# An antibody Fv against a LytTR family domain

The starting design is an antibody Fv that lies across a stretch of strand in its target, a LytTR family DNA-binding domain-containing protein from Bacteroidota.

Target sequence: MSTFIYYAFTIAHLVLKDGEQIRVGLTMDELEEKLDPDDFFRVNRQHIIHVGSINSIQQYSSNKLRVVLKREPGREVVVSREKVPLFKQWLDK

Starting design: VH: QVQLQESGPGLVKPSETLSLTCSVSGGLGRVHRWTWIRQPPGKGLEWVGYIDVNGDAEYNPSLKSRITISVAPSKNHFSLELTSMTAADTAVYYCARMSIIYVDDGTYWGQGTLVTVSS VL: DIVMTQSPVSLPVTPGEPASISCNSSQSLLDPFGTNLLDWYLQKPGQSPKLMIYLASKRDFGVPDRFSGSGSGTDFTLKISRVEAEDVGVYYCMQSLHDPYTFGPGTRVDIK

Computed backbone of the complex, before any changes:
Amino acid sequence: MSTFIYYAFTIAHLVLKDGEQIRVGLTMDELEEKLDPDDFFRVNRQHIIHVGSINSIQQYSSNKLRVVLKREPGREVVVSREKVPLFKQWLDK
Amino acid sequence: QVQLQESGPGLVKPSETLSLTCSVSGGLGRVHRWTWIRQPPGKGLEWVGYIDVNGDAEYNPSLKSRITISVAPSKNHFSLELTSMTAADTAVYYCARMSIIYVDDGTYWGQGTLVTVSS
Amino acid sequence: DIVMTQSPVSLPVTPGEPASISCNSSQSLLDPFGTNLLDWYLQKPGQSPKLMIYLASKRDFGVPDRFSGSGSGTDFTLKISRVEAEDVGVYYCMQSLHDPYTFGPGTRVDIK
């Protein structure tokens, strides 16, 4: 099961629950459309996260949030300003 | 405001299973950690475990073989079962919502319920 | 398990005077972004614990500004600038960086 997806080196990468990474031939836009929106949220251009991958949500700036991931807690995952209201709604907050 | 209320028996016989339910006002949300904490009389606080609304649970390793924590999102409940009760398990049991959202958020505890293990 | 310790065990105070409580953890409570996952709770007699300070230094809603938290890594302090009678109870620090969550043993604050 994927815990999050990131875009790097011109390709999307799925990070699985065990930490294994799988390169995917779909674009981030295609992945966003195909994934279950109840379980996955695109936080920025480079990251789609699974709800179960979240360890904490912290203030990043006055208008942005940081998601600390369970699997890779040092990865910088920032919810873009325009996504913050939708992200809060997606979290039921 | 979120309100939590523990319910269940106050008296449990040795070797039997404790079953507690926490009722939550206002829904469970997606990322909160629905937590059980206990406090033996006159002693400190011990984290028992938590569950999220997706059913992912974490248990205190000292109790893990005896714990089951469950969630019923449609009923706004989460529950604790603790098997093979002994006198050492006598405590006030609290349910709590421990948010992992550190922006405009609060932590909420129930009032606690005393569970006594006695023959 | 992260072992939490607190000092003093008991702290008798005179109303209007300051109080200071220390909490130490056996491992750093810093996450990768420099956030300390250390909370302070007050349990007043006969009540459930109430969150006072989160992330080492942020006051929870409704907590008076005479309460302040400080510290980082393994060493943390809760200060009450002017103790009032309503501040009596047992103060617990708690870490939530690593499972299992662990509490300190508590510091009893009483009016002498």

Binder residues carry H: for the heavy chain or L: for the light chain, and target residues have no prefix. Numbering runs sequentially along each chain rather than following an antibody scheme. All structures and binding changes here are computed, not measured in the lab.

CDR-H3 occupies the middle of the interface. H:I100 and H:Y102 form backbone hydrogen bonds with I57, while H:V103 rests against Q58, Q59 and L65. In CDR-H1, H:R30 reaches the backbones of D38 and W90, and H:R33 hydrogen-bonds to N55. CDR-L1 covers Q58 and the surface around V68 and G74.

## The CDR-L1 patch

Does L:T35V compromise recognition of the target?

Prediction: No, recognition improves. This CDR-L1 threonine touches Q58 and hydrogen-bonds to it. Valine, similar in shape but nonpolar, keeps only the touch. Elsewhere, H:R33 gains a hydrogen bond to the N55 backbone and H:D52 a salt bridge with K70. The hydroxyl seems dispensable, and the benefit may come from a subtly different seating. This candidate becomes the current lead.

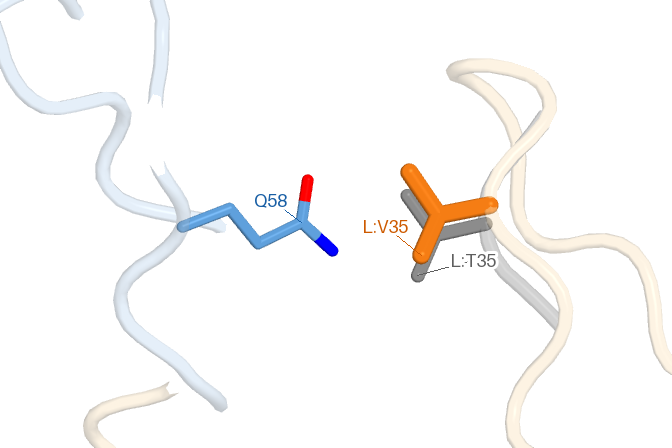
L:T35V beside Q58, with the old side chain gray, the new one orange and the target's residues blue. These views use one predicted model apiece and draw its polar contacts as dashes; some don't hold up in repeat predictions, and the text doesn't count them.

Does L:D31I hurt or help binding?

Prediction: It hurts. The CDR-L1 aspartate hydrogen-bonds to Q58, which isoleucine's side chain cannot do, and the candidate has no dependable placement on the target. A small acidic group probably suits this spot better than a branched hydrocarbon. The current lead stands.

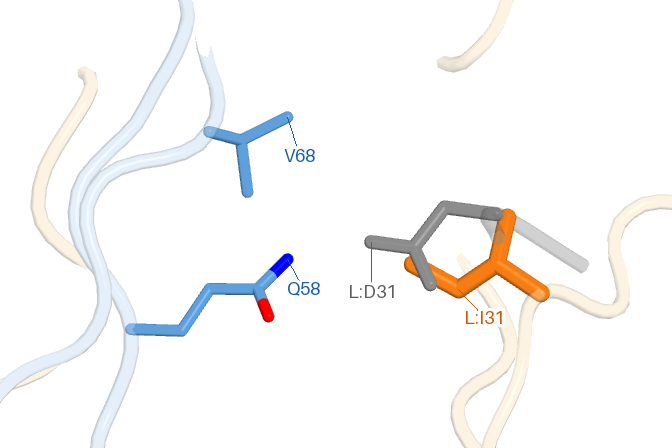
L:D31I laid onto the earlier design's pose, with Q58 and V68.

Is the L:F33L variant expected to keep, gain or lose binding?

Prediction: It is likely to lose a great deal. The CDR-L1 phenylalanine lies against R66, V68 and G74, whereas the leucine variant cannot be positioned reliably. Both side chains are hydrophobic, so the ring's broad, flat face is probably what this surface needs. The mutation is dropped.

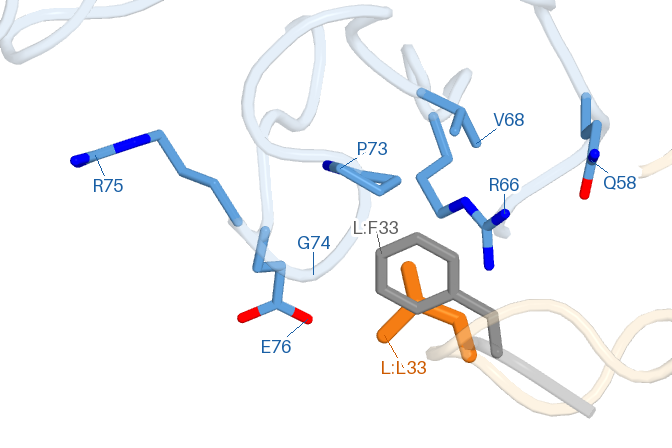
L:F33L with Q58, R66, V68 and the P73 to E76 loop.

## The heavy-chain loops and their light-chain neighbors

Do H:G29L, H:R33H and H:D56V together compromise recognition?

Prediction: Yes, severely. In the current lead, H:G29 grazes L91, H:R33 bonds to N55, and H:D56 in CDR-H2 pairs with K17. The candidate adds bulk at the glycine, shortens the arginine's reach and removes the acid. No clear binding mode remains, and the blame cannot be divided among the three. None is kept.

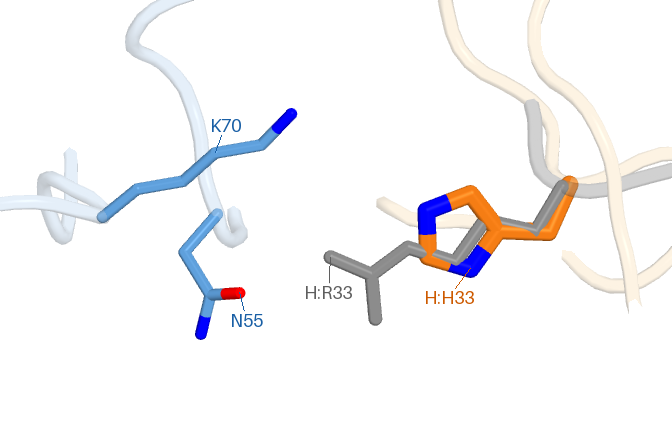
H:R33H laid onto the earlier design's pose, with N55 and K70.

Does combining H:D52R, L:D31S and L:F33R hurt or help binding?

Prediction: It hurts badly. H:D52 in CDR-H2 forms a salt bridge with K70, L:D31 bonds to Q58, and L:F33 sits against R66. The new arginines could therefore face like charges at both K70 and R66. That remains an inference, since the placement is uncertain and three residues change at once. The current lead is unchanged.

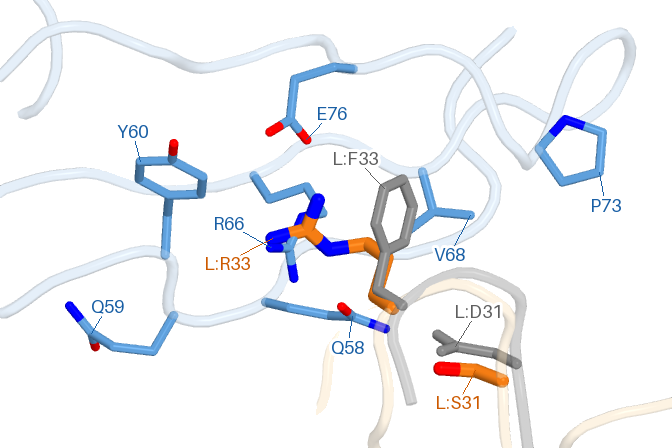
L:F33R and L:D31S laid onto the earlier design's pose, near Q58, R66, V68 and E76.

Should a variant with H:R30L, H:D56G and H:I100F keep, gain or lose binding?

Prediction: It should lose heavily. H:R30 bonds to the backbones of D38 and W90 and nestles among V51, W90, L91 and K93. Leucine has no side-chain donors to replace it. Glycine gives up the K17 salt bridge, and phenylalanine enlarges the residue fitted against I54, N55 and S56. Any of these could contribute, and with no settled pose the candidate is set aside.

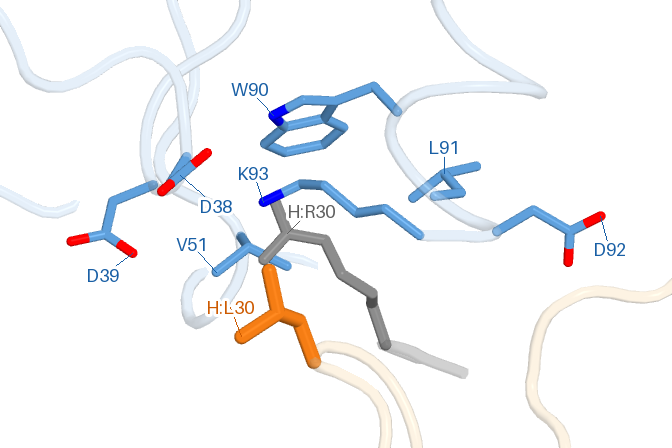
H:R30L with D38, V51 and the W90 to K93 stretch.

Is recognition compromised by H:I101S, H:D104P and L:F33Y?

Prediction: Yes, greatly. In CDR-H3, H:I101 touches I57 and H:D104 pairs with K88. Serine reduces the nonpolar surface, proline removes the charge and constrains the loop, and tyrosine adds a hydroxyl to the ring against R66, V68 and G74. The resulting complex is poorly defined and is not pursued. Tyrosine's own effect cannot be separated out.

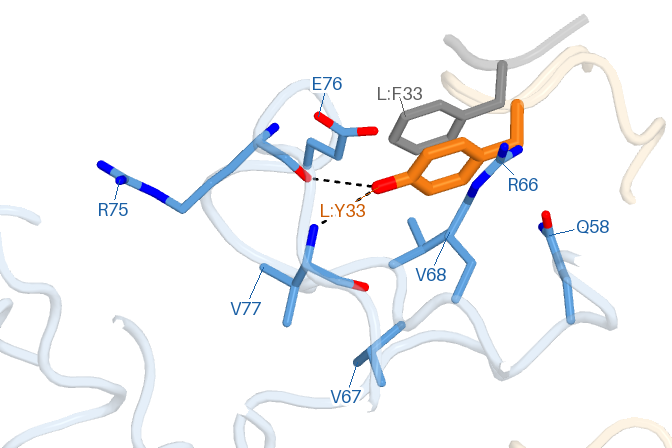
L:F33Y with Q58, R66, V68 and E76.

Does H:E58S hurt or help binding?

Prediction: It helps. Neither glutamate nor serine makes lasting contact with the target from this CDR-H2 position, so the contacts do not explain the gain. An indirect effect on loop shape or overall charge is possible. H:E58S joins L:T35V in the current lead.

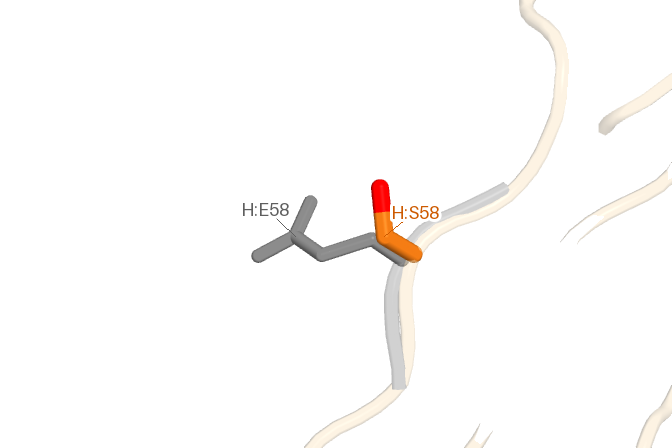
H:E58S, with no target residue close enough to be drawn.

Would H:I101F, H:D104Q and L:F33D together keep, gain or lose binding?

Prediction: They are likely to lose much of it. A larger side chain replaces the one touching I57, and a neutral amide replaces the partner of K88. The CDR-L1 ring, which now also reaches E76, becomes a small acid. No trustworthy pose emerges. Losing the ring fits the L:F33L result, though the other mutations may share the cost. All three are dropped.

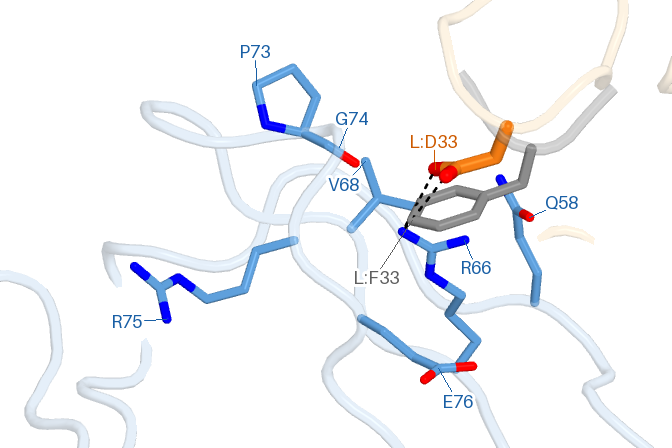
L:F33D with R66, V68, G74 and E76.

Does L:D31K compromise recognition?

Prediction: Yes, sharply. Lysine replaces the aspartate bonded to Q58 with a longer side chain of opposite charge, and the Fv no longer settles clearly on the target. Together with the isoleucine result, this suggests a preference for a short acid here. Aspartate stays.

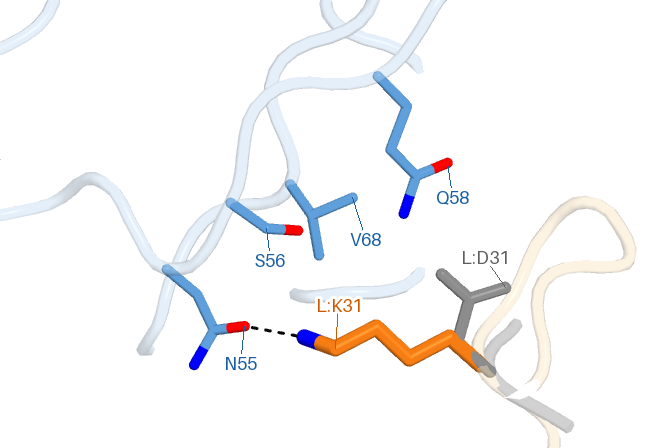
L:D31K with N55, S56, Q58 and V68.

Does H:R33S hurt or help binding?

Prediction: It hurts greatly. This CDR-H1 arginine hydrogen-bonds to both the side chain and the backbone of N55. Serine is polar but probably too short to do the same, and the candidate's position is left uncertain. The current lead keeps its arginine.

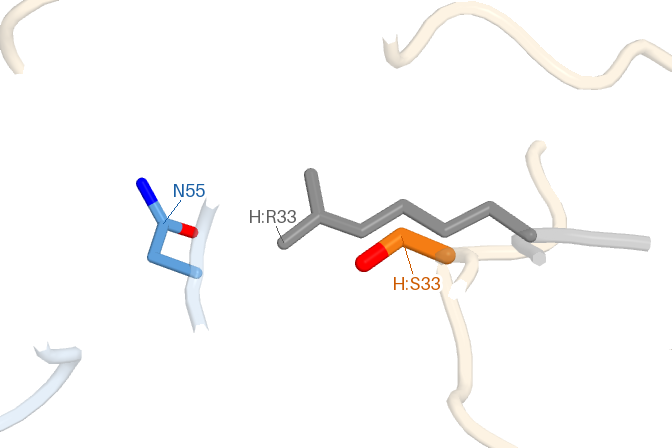
H:R33S beside N55.

Is a variant carrying H:V103F, H:D104S and L:D31T expected to keep, gain or lose binding?

Prediction: It is likely to lose a large part. Phenylalanine may crowd the valine's place against Q59 and L65. Serine cannot form the K88 salt bridge, and threonine removes the acid beside Q58. Without a reliable complex or an isolated mutation, these remain possible causes. The candidate is not carried forward.

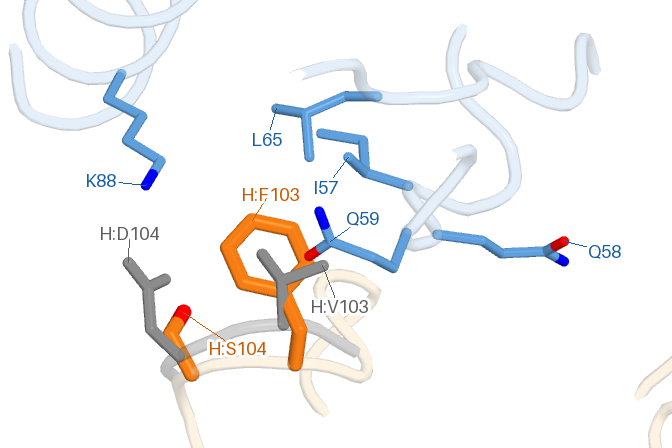
H:V103F and H:D104S with I57, Q58, Q59, L65 and K88.

## The central strand and adjoining helix

Do H:V31K, H:I101D and L:L37Y compromise recognition?

Prediction: No, recognition improves. In CDR-H1, valine's contact with L91 gives way to a lysine salt bridge with the helix residue D92. In CDR-L1, a leucine with no persistent contact becomes a tyrosine that leans on S56 and hydrogen-bonds to S56 and Q58. H:D101 only brushes I57, where isoleucine made firmer contact. H:R30 also loses touch with L91, and H:I100 with S56.

The new polar pairings plausibly outweigh these losses, although no one mutation can be credited. All three enter the current lead.

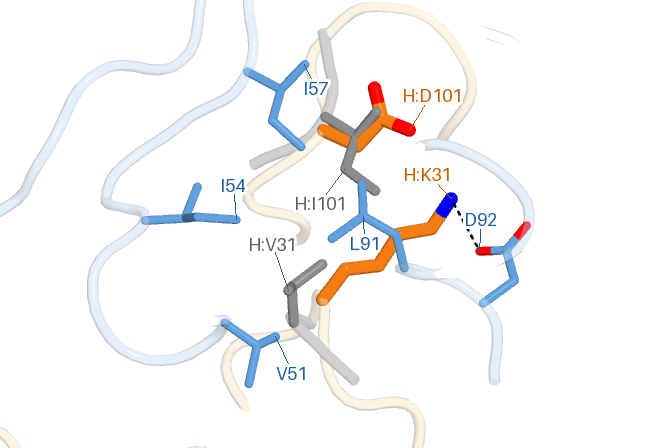
H:V31K and H:I101D with V51, I54, I57, L91 and D92.

Does H:R33D hurt or help binding?

Prediction: It hurts severely. Aspartate has neither the length nor the donor groups of the arginine that holds N55, and no convincing pose is found. As with serine, losing that long-reaching donor is the likely cause. The mutation is discarded.

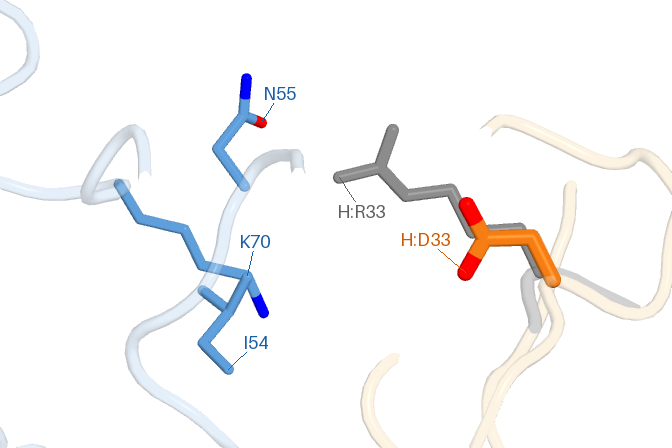
H:R33D laid onto the earlier design's pose, with I54, N55 and K70.

Should H:V103D keep, gain or lose binding?

Prediction: It should lose binding. The CDR-H3 valine fits against Q58, Q59 and L65, while aspartate merely skims Q59. H:D101 gains contact with I57 and a salt bridge with K88. However, H:Y102 loses its S56 contact and its backbone bond to I57, and L:F33 parts from E76. A charge beside the hydrophobic L65 appears to unsettle the loop, so valine stays.

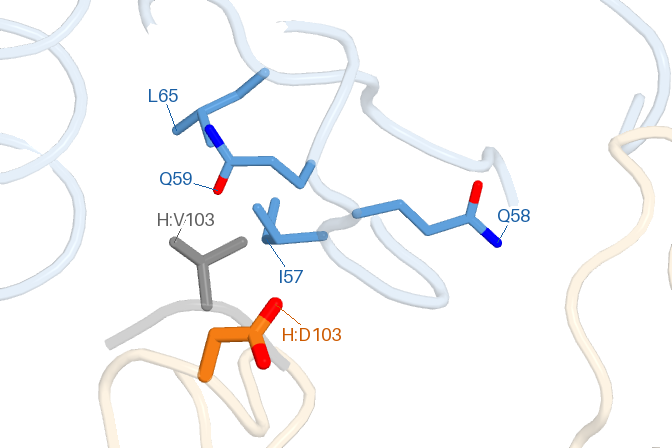
H:V103D with I57, Q58, Q59 and L65.

Does H:V103L compromise recognition?

Prediction: Yes, it does. Leucine still meets Q58 and Q59 but misses L65. H:D101 gains contact with I57, while H:Y102 again loses both S56 and the I57 backbone bond. Hydrophobicity alone seems insufficient, and valine's compact, beta-branched shape may keep the loop aligned with the target strand. The current lead stands.

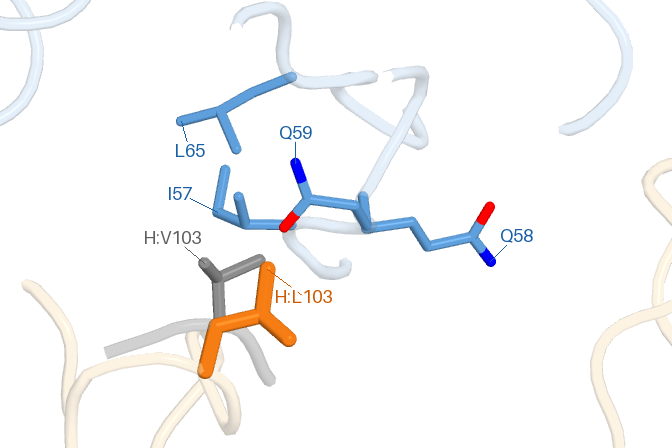
H:V103L with I57, Q58, Q59 and L65.

Does combining H:R30D, H:I100F and L:Y37L hurt or help binding?

Prediction: It hurts greatly. The Fv moves to a different pose. H:R30's bonds to D38 and W90 give way to faint aspartate contacts with T10, I11 and Q46. H:F100 meets I11 and R23 instead of I54, N55 and I57, and L:L37 touches R23 instead of S56 and Q58. Changing three anchoring residues together probably frees the Fv from its site. None of the mutations is retained.

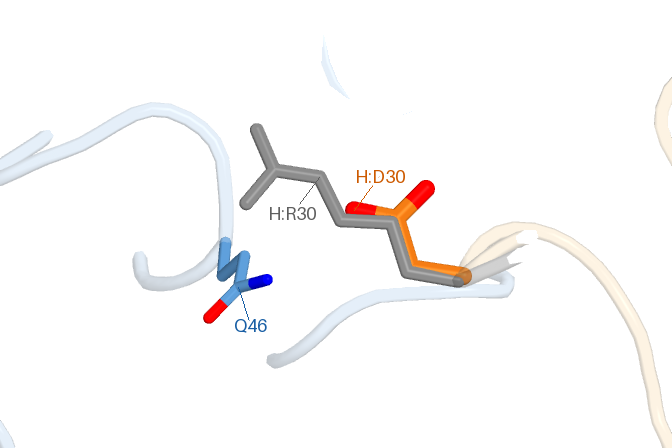
H:R30D near Q46, with the old binder laid onto the new pose.

Is L:V35N expected to keep, gain or lose binding?

Prediction: It is likely to keep about the same binding. Asparagine touches Q58 as valine does. H:Y102 gains contact with Q58, while H:R30 comes near the like-charged K93 and L:F33 loses E76. The L:D31 hydrogen bond to Q58 also disappears, so that bond alone may not explain the earlier preference for aspartate. With no clear gain, valine remains.

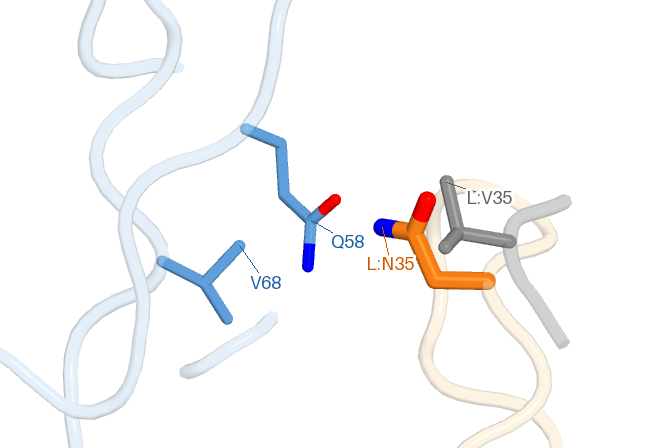
L:V35N with Q58 and V68.

## The interface as a whole

The best design carries L:T35V, H:E58S, H:V31K, H:I101D and L:L37Y. It is predicted to bind far better than the starting design, with a confidently modelled interface.

Final design: VH: QVQLQESGPGLVKPSETLSLTCSVSGGLGRKHRWTWIRQPPGKGLEWVGYIDVNGDASYNPSLKSRITISVAPSKNHFSLELTSMTAADTAVYYCARMSIDYVDDGTYWGQGTLVTVSS VL: DIVMTQSPVSLPVTPGEPASISCNSSQSLLDPFGVNYLDWYLQKPGQSPKLMIYLASKRDFGVPDRFSGSGSGTDFTLKISRVEAEDVGVYYCMQSLHDPYTFGPGTRVDIK

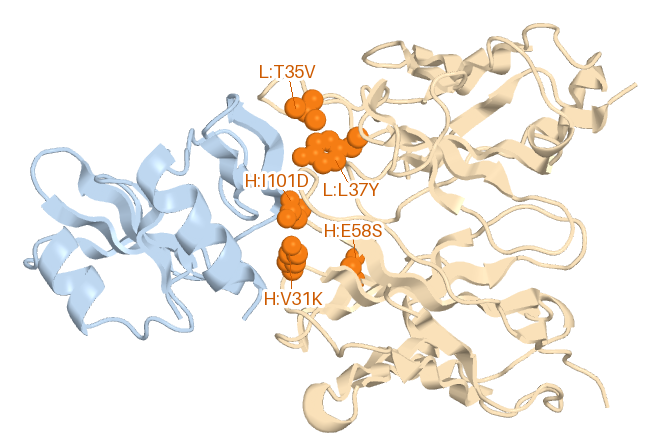
The whole final complex, with the target pale blue, the binder pale orange and side chains that differ from the start as orange spheres.

The predictions favor a binder whose H:I100 and H:Y102 backbones pair with I57, supported by a compact valine at H:103 against L65. They also favor a long arginine at H:33 for N55, a flat phenylalanine at L:33 over R66, V68 and G74, and a short acid at L:31. Single mutations support these four side-chain choices. L:35 accepts either valine or asparagine, and serine is preferred to glutamate at H:58 for reasons the contacts leave open.

Other features are supported only by the modelled contacts and by combined mutations. H:R30 holds the backbones of D38 and W90, and L:Y37 bonds to S56 and Q58. Complementary charges pair H:K31 with D92, H:D52 with K70, H:D56 with K17 and H:D104 with K88.

The predictions argue against shortening H:R33, replacing the L:F33 ring with an aliphatic chain, putting a hydrophobic or positive residue at L:31, and enlarging or charging H:V103.